User: The target is a MoaD/ThiS family protein from Pseudomonadota.

Target sequence: MAHIELPSQLSSLVPAQTCFEITASNLKEVFEQIDEIAPMVRSQIFDSTGAIRQFVGLFLDEHQIHEIGHGMQPVRENSRVVIMMAVAGG

Starting nanobody, numbered sequentially: QVQLQESGGGLVQAGGSLRLSCAASGSIDSINLMGWYRQAPGKEREQVAGIYRGGALMYADSVKGRFTISRDNDTVYLQMNSLKPEDTAVYYCAALRLTPDNSEIEQDYWGQGTQVTVSS

The predicted pose of the binder on its target:
């Protein structure tokens, strides 16, 4: 399964832990699963045009994804998807 | 409305294994998240592992790689391997209905708990 890490700043949007494991073959499916777990998270990561917000970092297997596009980036067994948010001043 | 029946607890030596079962009955269609919590003497209850309706899994860092949560229909299992004395606790099965945005627990249901004791 792929490992997903949401930033602690989004903890109020999830009912439980911000780290979880999902089955997905690409980033599109990762965010579809995130929608099912915590539907309010997507709007914190992407703006209304679908671009990643300025203070948000999206990482797949330690490589930063600057544009998600249609989300066809491959996700493998034991892939890690890490979402980071810069805090004000930080 | 939701009844949870736990089983599988007991006494085991360190390094041993146990498998907990939680059979759910009643109005389970509204349940978004099922899982296991534990409470050791003098400590707060903590989440051990969880499974969302869509199949996403969660584990506490202290049990990753040793415990495996799974579900077969309305029964949830916790396979506990490489048990340590610090795993000693009362283990509770929980079933949670979440708010429509899944940000909060709207209703929770709990089993009576099963004792797990790991001797050194």

Model: Every structure and binding outcome here comes from prediction, not measurement.

User: What does D101Y in the binder's CDR3 do?

Model: It is predicted to be very harmful. Asp101 only grazes target Leu13, Ala38, Pro39 and Met40, yet with tyrosine no reliable pose emerges. Such light contacts don't explain the loss.

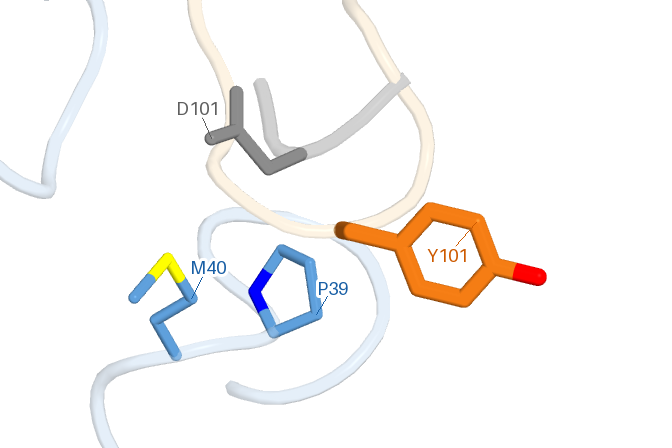
D101Y near target Pro39 and Met40, with the old side chain gray, the new one orange and target residues blue. Here and below, any dashes link polar atoms that lie close in one sampled model; a bond that most other predictions lack is treated as absent in the text.

User: What about G54K/L57I/N102D/S103Y, across CDR2 and CDR3?

Model: This round is predicted to be very harmful, leaving the binder without a convincing placement. Its Asn102 originally hydrogen-bonds to the backbone of target Glu36 and Ile37. Aspartate cannot donate such bonds, though any of the four replacements could be responsible.

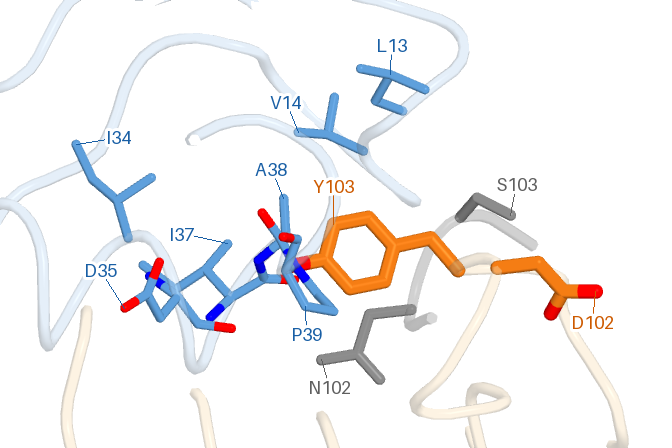
N102D/S103Y overlaid on the earlier pose, near target Leu13, Ile37 and Pro39.

User: And pairing CDR2 and CDR3 in M58S/D101Y?

Model: The pair is predicted to be helpful and becomes the template. Binder Met58 lay against target Ala16, Gln17 and Phe20; serine keeps only Gln17. Tyr101 skims target Pro39 and Met40, while binder Asn102 trades its backbone bonds for contact with Met40. Since D101Y alone fared badly, the smaller residue at 58 may let the binder settle differently.

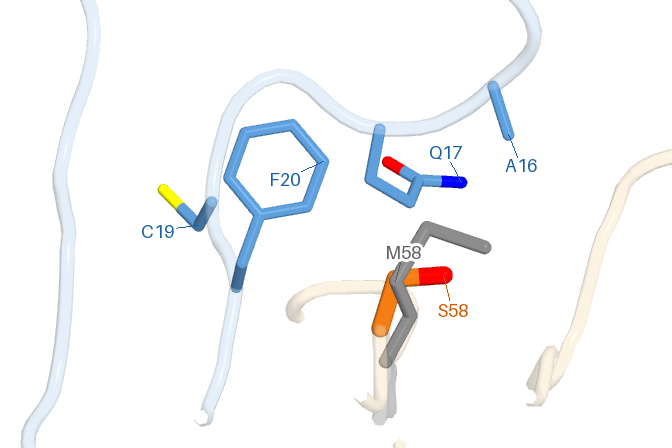
M58S beside target Ala16, Gln17 and Phe20.

User: How does G55F/Y101K/N102D/S103G fare?

Model: It is predicted to be very harmful, with no dependable pose. Binder Gly55 sat close to target Met1 and Glu21, where a ring may not fit, and Asp102 brings charge to a position touching target Met40. Neither suspect is isolated.

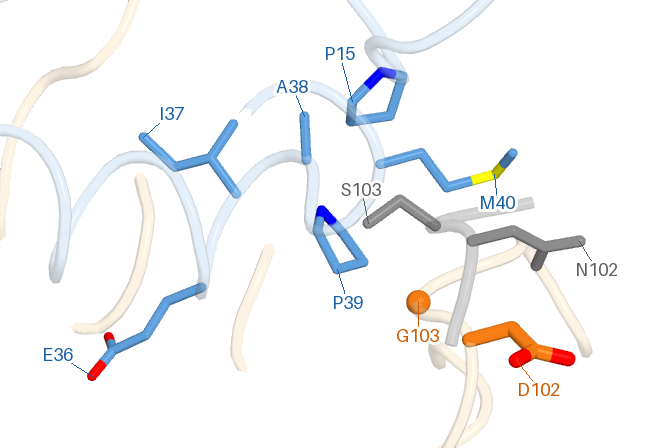
N102D/S103G overlaid on the earlier pose, near target Pro15, Ile37 and Met40.

User: What if S103G is made alone?

Model: That is predicted to be harmless, changing little, so the template stays. Binder Ser103 rested on target Pro15 and hydrogen-bonded to the Ile37 backbone; glycine merely brushes Pro39. Framework Gln47 gains contact with target Ala16, and the serine seems dispensable.

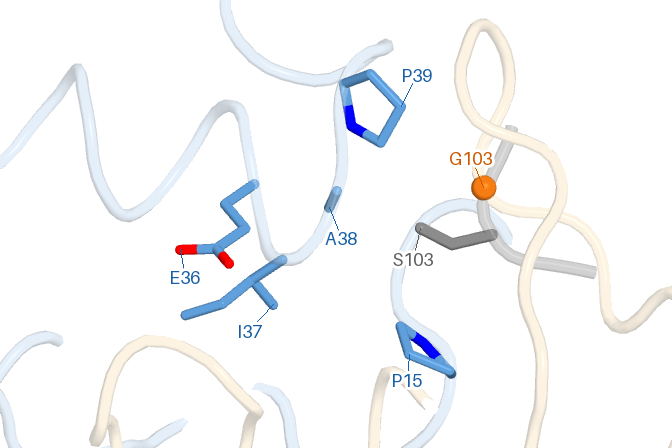
S103G near target Pro15, Ile37 and Pro39.

User: What happens with G54R in CDR2?

Model: The replacement is predicted to be helpful and joins the template. Binder Gly54 hardly reached Gln33 and Glu36 on the target's helix. Arginine lies along Glu36 and forms a salt bridge with it, which probably outweighs the packing lost by binder Tyr52, Ala56 and Tyr59.

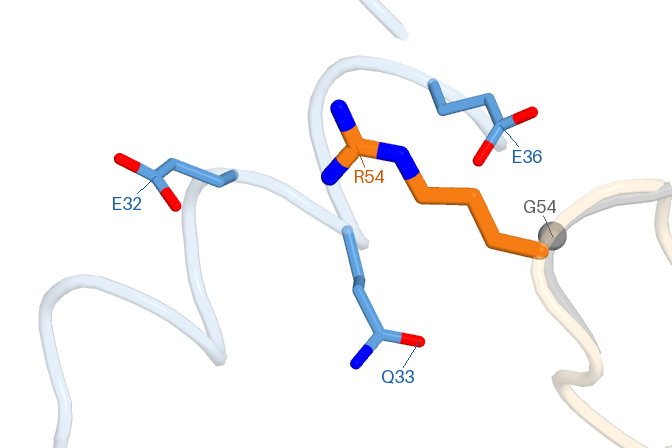
G54R beside target Glu32, Gln33 and Glu36.

User: And R53N/L57N/S58Y/N102W?

Model: Together they are predicted to be very harmful, and no trustworthy complex forms. The binder loses a positive charge near target Glu36 and a leucine against Met1, and gains large rings at positions facing Gln17 and Met40. Crowding is plausible, but the causes can't be separated.

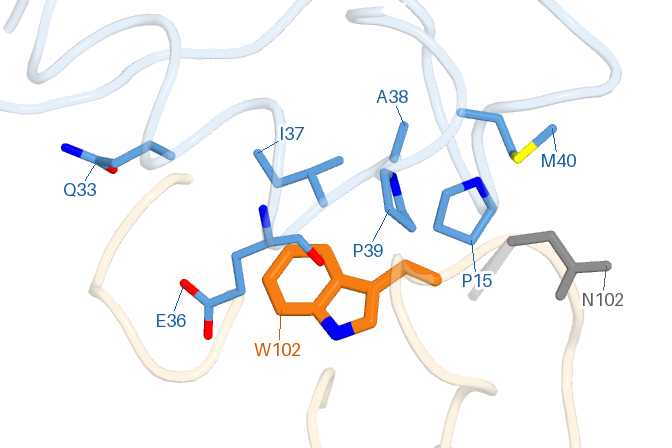
N102W overlaid on the earlier pose, near target Ile37, Pro39 and Met40.

User: What comes of Y59L/Y101D?

Model: It is predicted to be very harmful, although a pose survives. Binder position 59 still skirts target Gln17 and Glu21, and 101 stays near Pro39 and Met40. However, binder Asn102 leaves Met40, and Ser103 loses target Pro15 and its Ile37 bond. New bonds to target Glu36 apparently don't compensate for this CDR3 shift, which either replacement could cause.

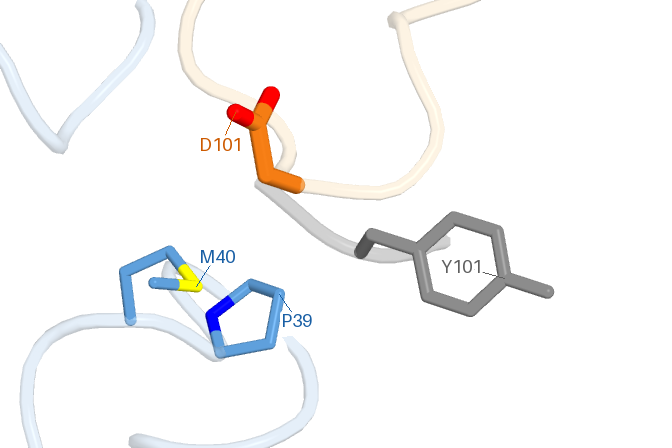
Y101D near target Pro39 and Met40.

User: How about Y52L/G55F, both in CDR2?

Model: This pair is predicted to be very harmful, leaving the docking uncertain. Binder Tyr52 spans target Pro15 and Ile37, a nonpolar patch that leucine may cover poorly. Phenylalanine at 55 could also be too bulky beside target Met1 and Glu21.

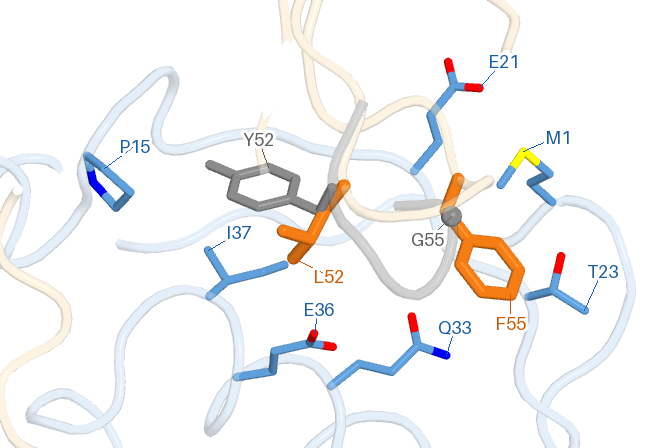
Y52L/G55F overlaid on the earlier pose, near target Met1, Pro15, Glu21 and Ile37.

User: What does N102T/S103G do to CDR3?

Model: It is predicted to be harmless, with no real gain, and isn't kept. Both positions loosen to glancing contacts around target Pro15, Pro39 and Met40. Binder Leu33 now meets Pro15 and Ala56 meets target Ile37, perhaps making up the difference.

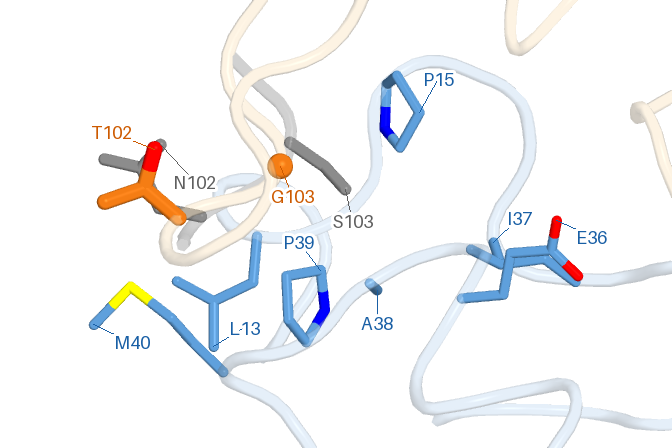
N102T/S103G near target Pro15, Pro39 and Met40.

User: And N102T by itself?

Model: This is predicted to be harmless, leaving the template as it is. Threonine sits against target Met40 as asparagine did, suggesting that either small, neutral side chain serves.

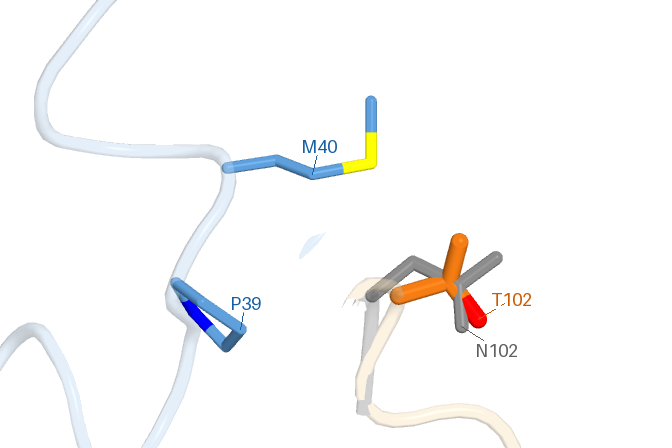
N102T beside target Pro39 and Met40.

User: What about Y52L/L98S?

Model: The combination is predicted to be very harmful, with no credible pose. Binder Tyr52 and CDR3 Leu98 both press on target Pro15, so shrinking both probably strips away its hydrophobic cover. Their separate shares are unknown.

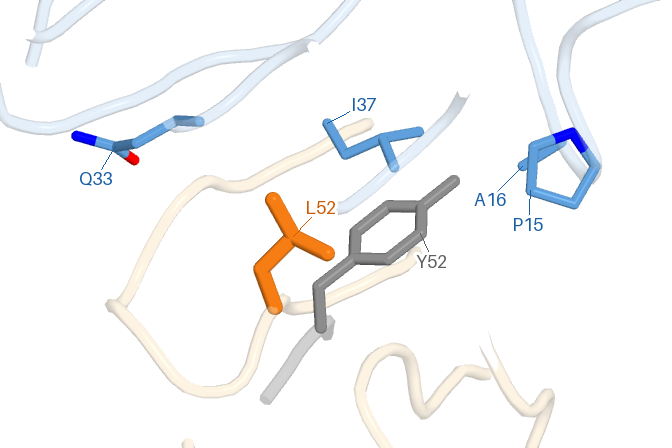
Y52L near target Pro15 and Ile37.

User: How does the binder take L57R/Y101K?

Model: The two are predicted to be harmless, but bring no advance and aren't adopted. Like leucine, binder Arg57 contacts target Met1 and hydrogen-bonds backbone to backbone with Glu21, a bond that needs no particular side chain. Lys101 skims target Pro39 and Met40 as tyrosine did, so the ring appears optional.

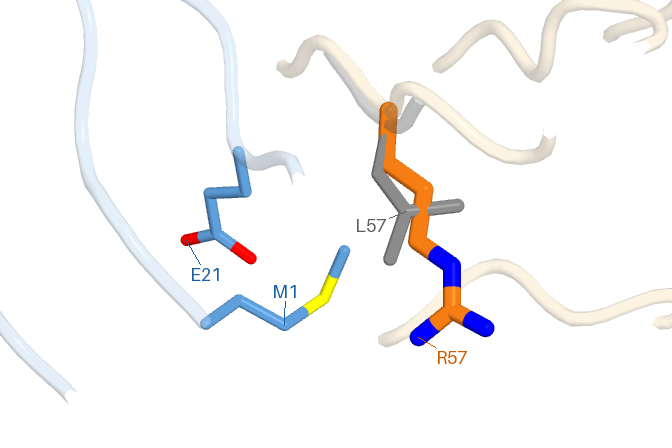
L57R beside target Met1 and Glu21.

User: And R54G/N102T?

Model: That is predicted to be harmful. Binder Thr102 keeps target Met40, but Gly54 gives up the salt bridge and packing with Glu36. Because N102T alone made little difference, losing arginine is the likely cause.

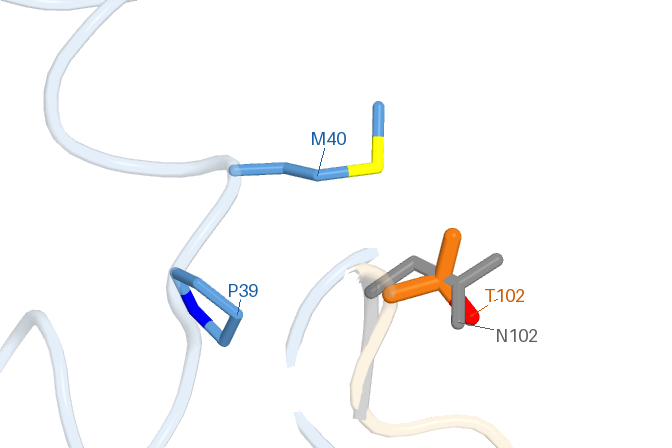
N102T near target Pro39 and Met40.

User: What about N32G/T99S/N102T/S103G, which reaches into CDR1?

Model: The set is predicted to be helpful and becomes the template. Binder position 32 has no stable target contact before or after, and Ser99 just begins to reach target Pro39. Thr102 holds Met40, while Gly103 loses the Ile37 bond. N102T/S103G alone was neutral, so adding N32G/T99S seems to matter, though the contacts don't show why.

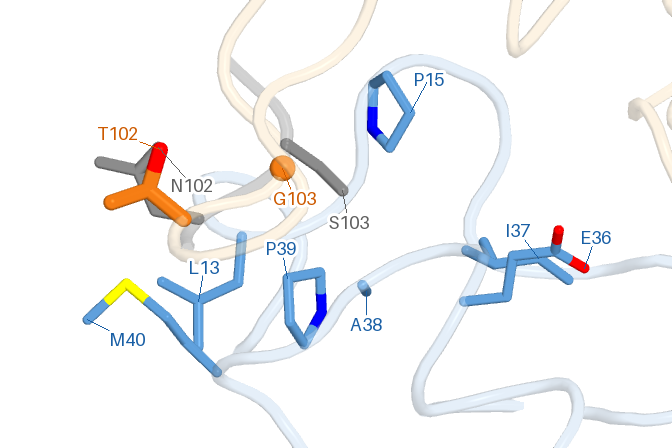
N102T/S103G near target Pro15, Ile37, Pro39 and Met40.

User: And L57K/L98E/S99T/P100T?

Model: This round is predicted to be very harmful. Binder Lys57 keeps the backbone bond to target Glu21 but loses Met1. Glu98 abandons target Pro15 and lies near Ile37 and acidic Glu36, plausibly swapping hydrophobic contact for repulsion. Thr99 drifts off target Pro39, which Thr100 still brushes. No single replacement can be blamed.

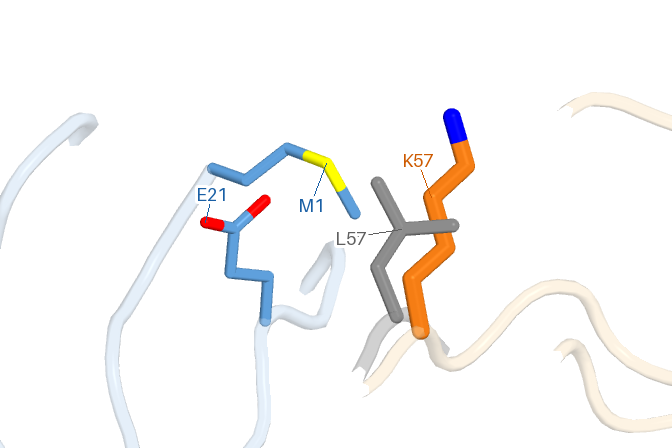
L57K beside target Met1 and Glu21.

User: Which design comes out best, and what does this target want?

Model: The best carries N32G/G54R/M58S/T99S/D101Y/N102T/S103G. It is predicted to be far better than the start, with a confidently modelled interface.

Final sequence: QVQLQESGGGLVQAGGSLRLSCAASGSIDSIGLMGWYRQAPGKEREQVAGIYRRGALSYADSVKGRFTISRDNDTVYLQMNSLKPEDTAVYYCAALRLSPYTGEIEQDYWGQGTQVTVSS

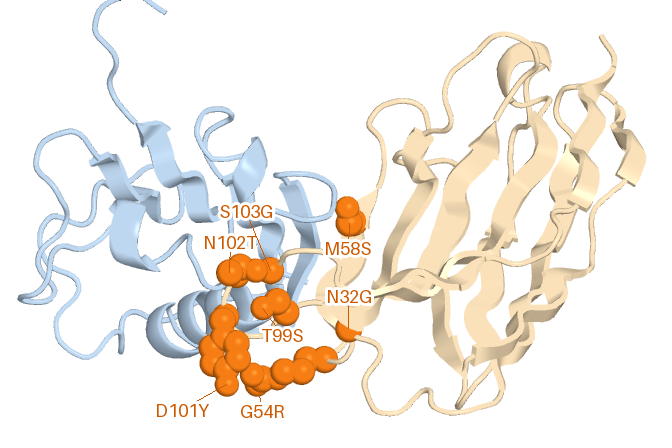
The final complex, with the target pale blue, the binder pale orange and side chains that differ from the start as orange spheres.

The predictions favor hydrophobic cover for target Pro15 from binder Leu33, Tyr52 and Leu98, with the tyrosine also reaching Ile37. Arginine at binder 54, paired with target Glu36, has the clearest individual support. Binder 57 bonds through its backbone to target Glu21, and either leucine or arginine can lie against Met1. Framework Gln47 touches target Ala16 and hydrogen-bonds to Gln17.

They also favor small, neutral residues in the binder: serine at 58 when 101 is tyrosine, threonine or asparagine at 102 against target Met40, and serine or glycine at 103.

The choices they discourage are acidic residues at binder 98 or 102, leucine at 52, and large rings at 55, 58 or 102. Each appears only alongside other replacements, so these warnings are tentative.